Nanobody variants against a RelE/StbE family toxin

The target is a bacterial addiction module toxin of the RelE/StbE family. Its site combines helices from both ends of the chain with a stretch of strand, mixing hydrophobic side chains with polar and charged ones.

Target sequence: MQTVIETPAYLISAKEEGITPEELFNIVSFIAANPDAGDLMQGTGGARKVRFPTKHKGKSGGYRVITFFGGQNIPVFLLDIYSKSSQGNLTKSEKNELKKILTALLDEYRKEK

The binder is a 119-residue nanobody, and the first working design is: EVQLVESGGGLVQPGGSLRLSCAASGFNFNMYTMSWVRQAPGKGLEWVATITPRKGLIDYVDSVKGRFTISRDNAKKSLYLQMNSLRAEDTAVYYCARLSLFFYNIDYRGQGTLVTVSS

Modelled complex:
């Protein structure tokens, strides 16, 4: 089990999507047990996309959760959640910006020793 | 490379209207909660309005409710503020602001656009 941090961006998106407290708990529990789950998003410095089913009608394909797993001694960060229809693919520039953010995050966690 | 560029400010009489625009580039605009904040002469920053990535949550400071409308166009990576029934106390530099992914604070803002409401 690994520590999971629900970032402000993730929590805001979850509220927008109507994610229930039960669904939030299930997502955290799954990621804590499976920190490297999902598909690596190349060019982002380690972000992953994890798919979850939904009970909500009209949301076929469920939710996508964007995670960051930077190593075994670093919390897994939940960065975003959206339905399949809500987001397109990231451009190269957007991936590069995310990579810079995630690299800075890792550096900050490693400095705390 | 993160850029936020405001436009649409100017001089307007009380009761008038202005529409502010903000062009965003260099980041995934669709992932971020965005705000308008303003700074009146000699005062600190005041939060004006906030809009979440998918427009599900919108909020305003009480003094502008019913007069200002925040909106965004995620395809154009643009944020807007429609300001109606302007008053002298709305005179300020208005900033487009991006909320941090990791903290409940602003991590980037533009250079601002000046709005002057004067008789």
């Amino acid at each position: 089990m690994q520590t999971v941090i629900e970032t402000p961006a993730y929590l805001i998106s979850a509220k927008e999507e109507g994610i229930t407290p039960e669904e939030l708990f299930n997502i955290v529990s799954f990621i804590a047990a499976n920190p490297d789950a999902g598909d690596l998003m190349q060019g982002t410095g380690g972000a992953r996309k994890v798919r979850f089913p939904t009970k909500h009608k009209g949301k076929s394909g469920g939710y996508r959760v964007i995670t960051f797993f930077g190593g075994q001694n670093i919390p897994v960060f939940l960065l975003d959640i959206y339905s399949k229809s809500s987001q397109g693919n990231l451009t190269k520039s957007e991936k590069n910006e995310l990579k810079k953010i995630l690299t800075a995050l890792l550096d900050e966690y490693r400095k705390e020793k | 490379e993160v850029q936020l560029v405001e436009s649409g400010g100017g001089l307007v009489q009380p009761g008038g209207s202005l529409r502010l625009s903000c062009a965003a580039s260099g980041f995934n605009f669709n992932m971020y909660t965005m705000s308008w904040v303003r700074q009146a002469p000699g005062k600190g920053l005041e939060w004006v309005a906030t809009i979440t990535p998918r427009k599900g949550l919108i909020d305003y400071v009480d003094s502008v409710k019913g007069r200002f409308t925040i909106s965004r166009d995620n395809a154009k990576k643009s944020l807007y503020l429609q300001m109606n029934s302007l008053r002298a106390e709305d005179t300020a530099v208005y900033y487009c602001a991006r909320l941090s992914l990791f903290f409940y604070n602003i991590d980037y803002r533009g250079q601002g656009t000046l709005v002057t409401v004067s008789s």

Numbering runs sequentially along each chain and follows no antibody scheme. All structures and binding outcomes here are in silico predictions, not measurements.

1. Problem: Binder G56, in CDR2, hydrogen-bonds through its backbone to target E16. What does G56H do to complex formation? Solution: Complex formation is predicted to be strongly disfavoured. No reliable pose emerges, perhaps because the loop needs glycine's flexibility or lacks room for a ring.

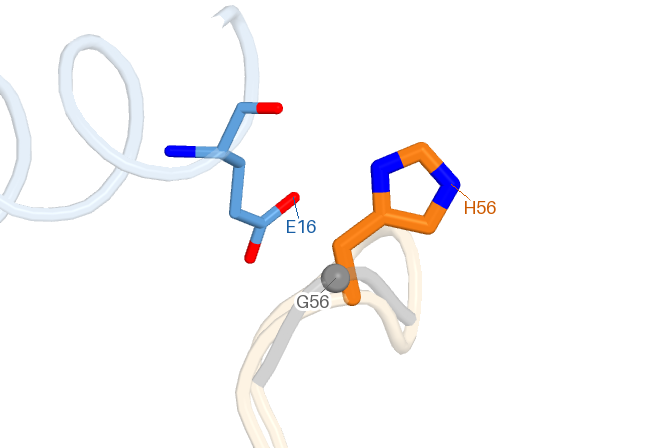
G56H beside target E16, with the old side chain gray, the new one orange and target residues blue. The close-ups each come from a single predicted structure, whose polar contacts are dashed; the text follows the consensus of the predictions, so the two can differ.

2. Problem: Binder F27 grazes target E94 and E97, while binder Y104 rests on target P8. Could F27R/Y104W give a tighter hold? Solution: No, a far looser hold is predicted. The binder cannot be placed with confidence, leaving it unclear whether the new charge or the larger ring is responsible.

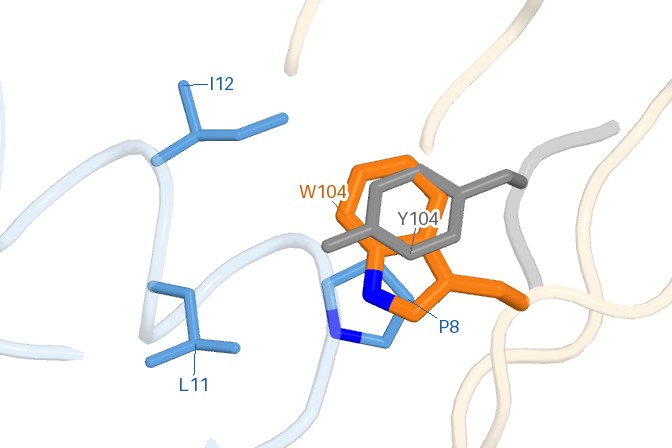
Y104W with target P8, L11 and I12.

3. Problem: Binder P53 lightly brushes target I12, S13 and E16. How does P53D look for binding? Solution: Promising: predicted binding improves, and this becomes the working design. The aspartate has no lasting partner, but binder N28 and N30 gain hydrogen bonds to target S93 and E94, while CDR2 loses two polar links to target E16. The benefit may come indirectly, from a change in seating.

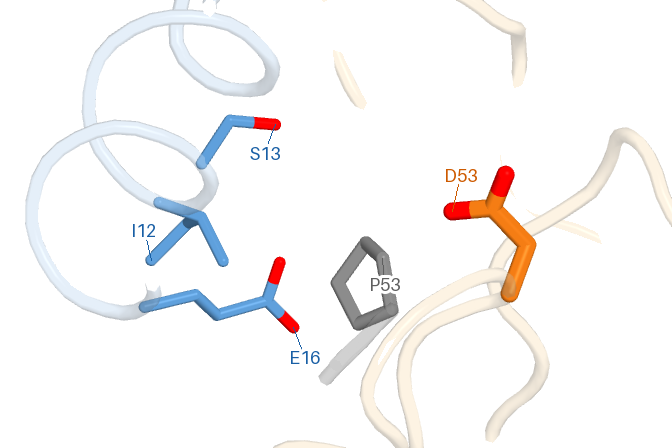
P53D with target I12, S13 and E16.

4. Problem: Binder R54 forms a salt bridge with target D80 and hydrogen bonds with target S13, Q87 and the I81 backbone. Binder F102 lies against target T7, L79, L98 and I101 and bonds backbone to backbone with target A9. Does R54Q/F102H bind more poorly, as a colleague thinks? Solution: Yes, predicted binding is far poorer, with no dependable pose. Losing the charge or putting a polar ring on a hydrophobic patch could each account for it.

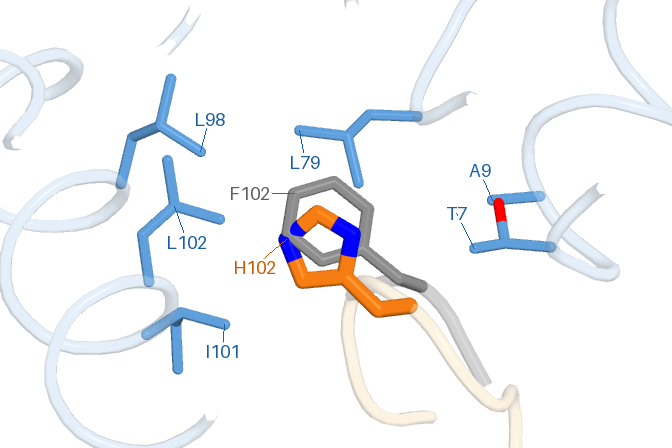
F102H, laid onto the earlier design's pose, with target T7, A9, L79, L98 and I101.

5. Problem: Binder L101 touches target I101, and binder F102 covers target T7, L79, L98 and I101. What does L101Y/F102I do to complex formation? Solution: It is predicted to be favoured, and both replacements carry forward. Binder Y101 spans target L98 and I101, while binder I102 meets target F77, I101 and L105. The pair may share this hydrophobic surface better, though neither can be credited alone.

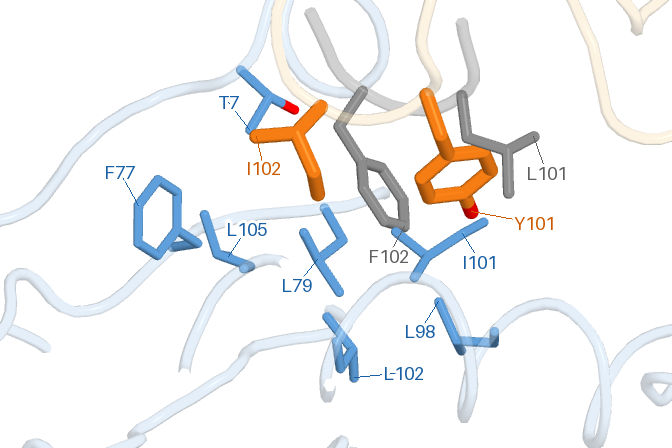
L101Y/F102I with target F77, L79, L98, I101 and L105.

6. Problem: Binder I102 and F103 both contact target F77 and L105, and the former also meets target I101. Could I102Y/F103L tighten the hold? Solution: No, the computed hold is much looser. Binder Y102 reaches target T7, L79, I101 and L105 and the target A9 backbone, while binder L103 meets target T7, L105 and E108. Contact remains extensive, so the cost may lie in burying a hydroxyl or losing the ring at 103.

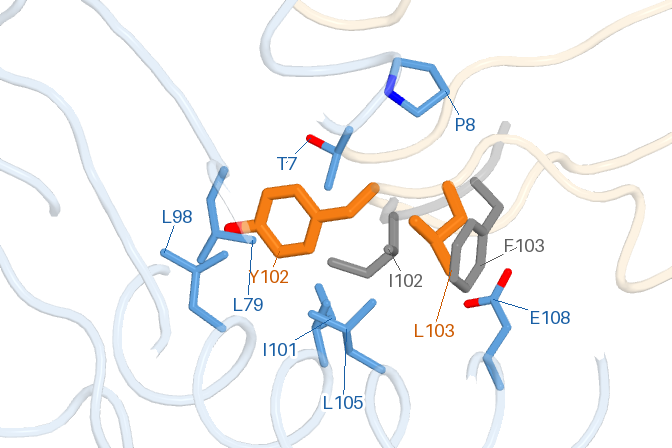
I102Y/F103L with target T7, L79, I101, L105 and E108.

7. Problem: Binder Y104 now sits against target P8, A9 and I12. How does Y104M look? Solution: Poor; predicted binding deteriorates. Methionine keeps the same partners, but binder T52 and L57 lose touch with target I12. A rigid ring may brace this helix against the binder better than a flexible chain does.

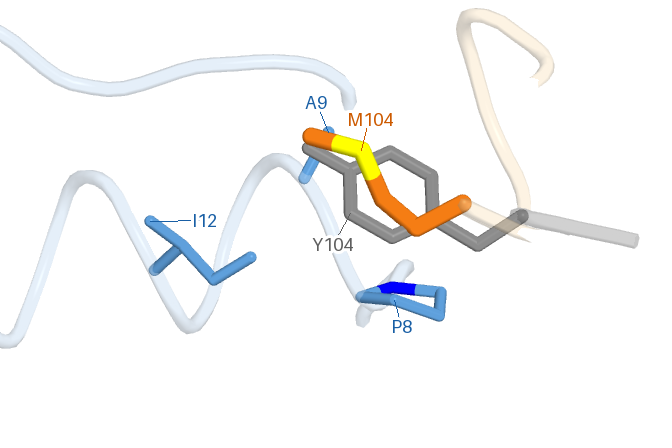
Y104M with target P8, A9 and I12.

8. Problem: Binder M31 touches target E94, E97 and L98, and binder Y101 touches target L98 and I101. Is my colleague correct to expect poorer binding from M31K/Y101F? Solution: No, predicted binding is comparable, and the working design stays unchanged. Binder K31 forms a salt bridge with target E94, and binder F101 shifts to target E94 and E97. Hydrogen bonds lost from binder N28 and N30 may offset the gains.

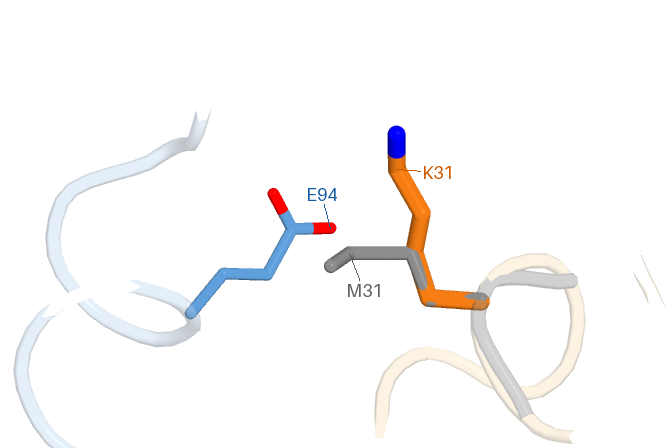
M31K with target E94, the old binder laid onto the new pose.

9. Problem: Binder Y32 leans on target E97 and hydrogen-bonds to it. What does Y32R do to complex formation? Solution: It is predicted to be strongly disfavoured. Despite its complementary charge, arginine finds no stable contact. Tyrosine probably supplies a shape and bonding geometry that charge cannot replace.

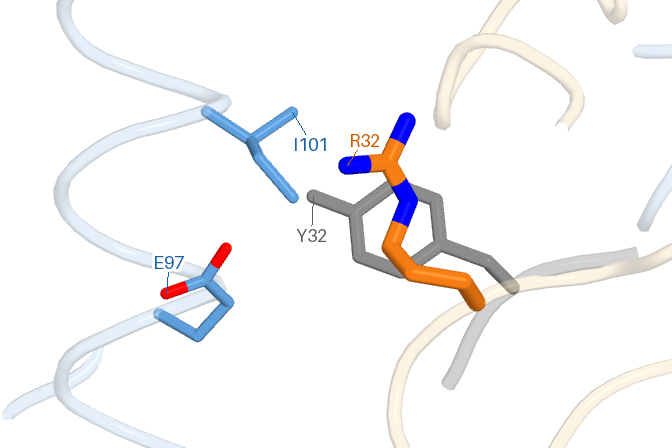
Y32R with target E97 and I101.

10. Problem: Binder I102 contacts target F77, I101 and L105, and binder F103 contacts target F77 and L105. Could I102F/F103Y give a tighter hold? Solution: No, a looser one is expected. Binder F102 adds target L79 and L102, but binder Y103 keeps only target F77. Extra bulk or the hydroxyl may disturb the fit.

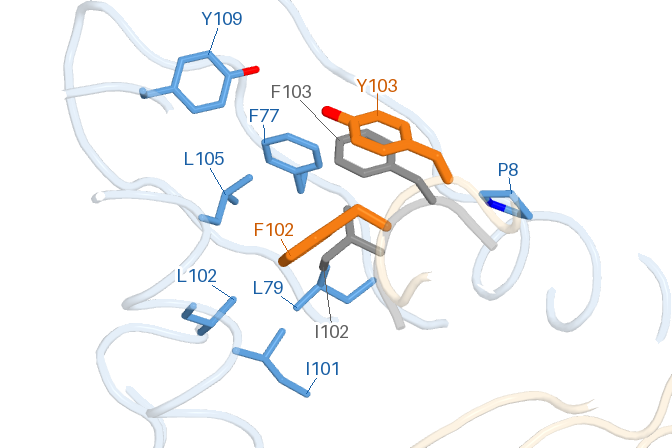
I102F/F103Y with target F77, L79, I101, L102 and L105.

11. Problem: Binder D53 has no regular partner, while binder I102 rests on target F77, I101 and L105. How does D53P/I102L look? Solution: Promising: modelled binding improves, and both replacements enter the working design. The restored proline also lacks a lasting contact. Binder L102 fits against target T7, L79 and I101 and makes a backbone hydrogen bond with target A9, while binder N28 engages target S93, E94 and E97 more closely. Leucine's shape may suit the patch, but its effect cannot be separated from proline's.

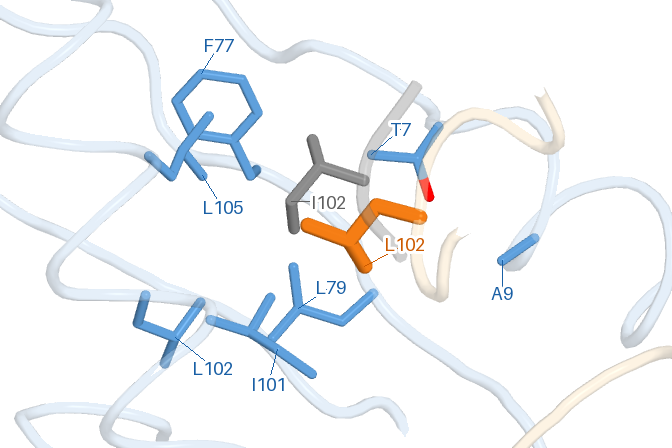
I102L with target T7, A9, F77, L79, I101 and L105.

12. Problem: Binder Y32 still contacts and hydrogen-bonds to target E97. Does Y32D bind more poorly, as my colleague suspects? Solution: Yes, it is predicted to bind far more poorly, and no convincing pose appears. Aspartate removes the ring and probably repels the target glutamate.

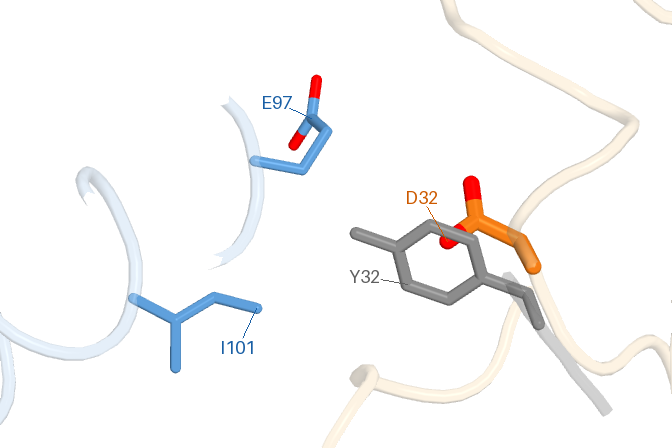
Y32D with target E97 and I101.

13. Problem: Binder R54 pairs with target D80, hydrogen-bonds to target S13, I81 and Q87, and lies against target Y82. What does R54W do to complex formation? Solution: It is predicted to be heavily disfavoured. The binder adopts a different pose, with tryptophan against target L79, D80, L90, E97, L98 and I101 and bonded to the target E94 backbone. These contacts apparently cannot make up for arginine's polar network.

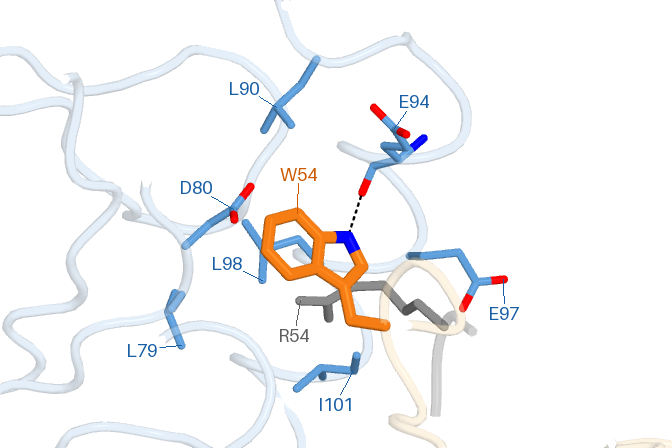
R54W with target L79, D80, L90, E94, E97, L98 and I101, the old binder laid onto the new pose.

14. Problem: Binder F103 spans target T7, P8, F77 and L105. Could F103I tighten the hold? Solution: No, the predicted hold loosens. Isoleucine only skims target P8, suggesting that hydrophobicity is insufficient without the ring's reach.

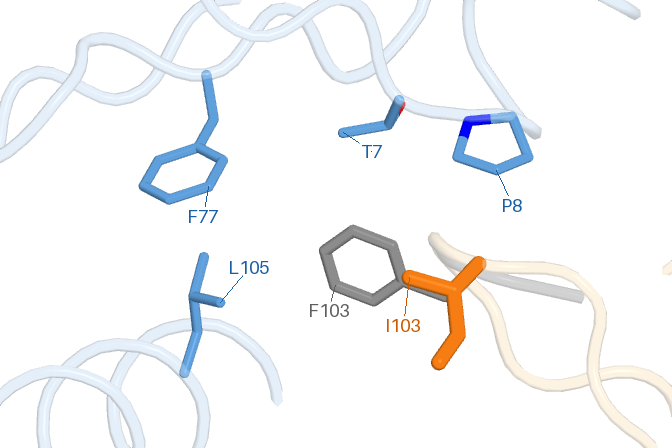
F103I with target T7, P8, F77 and L105.

15. Problem: With binder F103 still on target T7, P8, F77 and L105, how does F103V look? Solution: Poor; computed binding declines. Valine scarcely reaches target P8, and binder L102 and Y104 lose contact with target T7 and P8, respectively. The ring may also help position its neighbours.

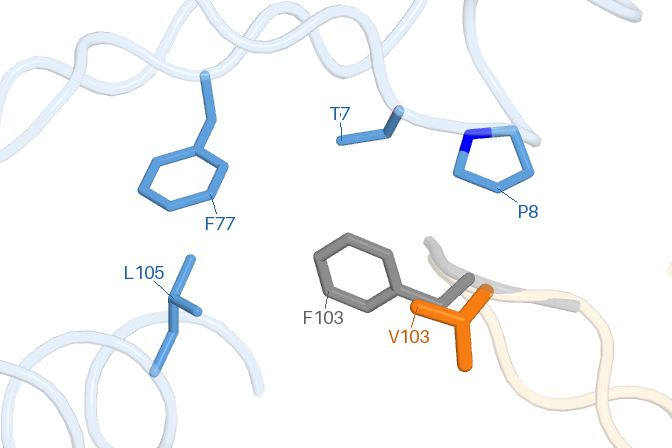
F103V with target T7, P8, F77 and L105.

16. Problem: Binder M31 touches target E94 and E97, while binder L102 meets target T7, A9, L79 and I101. Would you agree with my colleague that M31D/L102K binds more poorly? Solution: Yes, predicted binding is much weaker, with no trustworthy pose. An acid beside glutamates and a charge on a hydrophobic patch are both plausible causes.

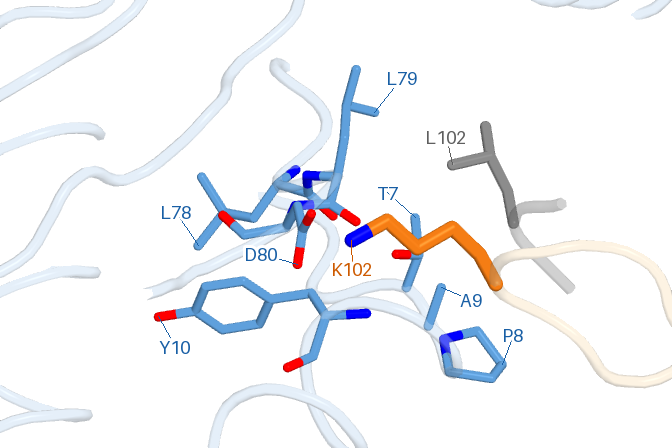
L102K, laid onto the earlier design's pose, with target T7, P8, A9, L79 and D80.

Design 11 ranks best overall. It differs from the start by L101Y/F102L and is predicted to bind far better, with a confidently modelled interface.

Its sequence is: EVQLVESGGGLVQPGGSLRLSCAASGFNFNMYTMSWVRQAPGKGLEWVATITPRKGLIDYVDSVKGRFTISRDNAKKSLYLQMNSLRAEDTAVYYCARLSYLFYNIDYRGQGTLVTVSS

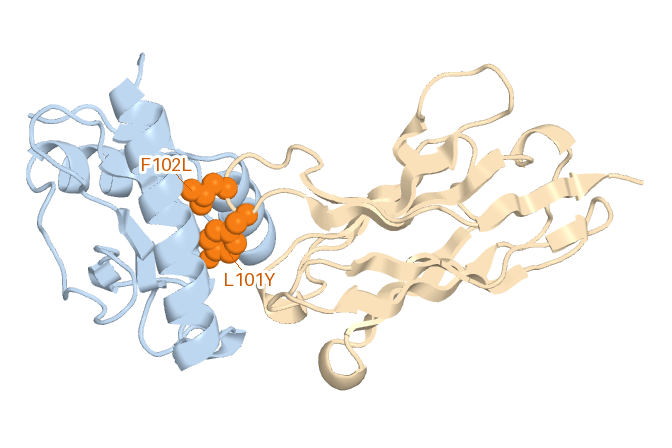
The final complex, with the target pale blue, the binder pale orange and side chains that differ from the start as orange spheres.

The predictions favour a binder whose CDR3 covers the target's hydrophobic surface: Y101 on target L98 and I101, L102 on target T7, L79 and I101 with a backbone bond to target A9, F103 reaching target F77 and L105, and Y104 along target P8, A9 and I12. Phenylalanine at binder position 103 and tyrosine at 104 outperform the nonaromatic alternatives tried. The preference for leucine or isoleucine at 102, and for a ring at 101, rests only on paired replacements.

Around this core, the predictions favour binder R54 for target D80 and its polar surroundings, binder Y32 for target E97, and glycine at binder position 56. Binder N28 and M31 add contacts around target E94 and E97, as binder T52 and L57 do at target E16. The predictions argue against either charge at binder position 32, tryptophan at 54, bulk at 56, shorter side chains at 103 and, less certainly, polar or charged groups at 102.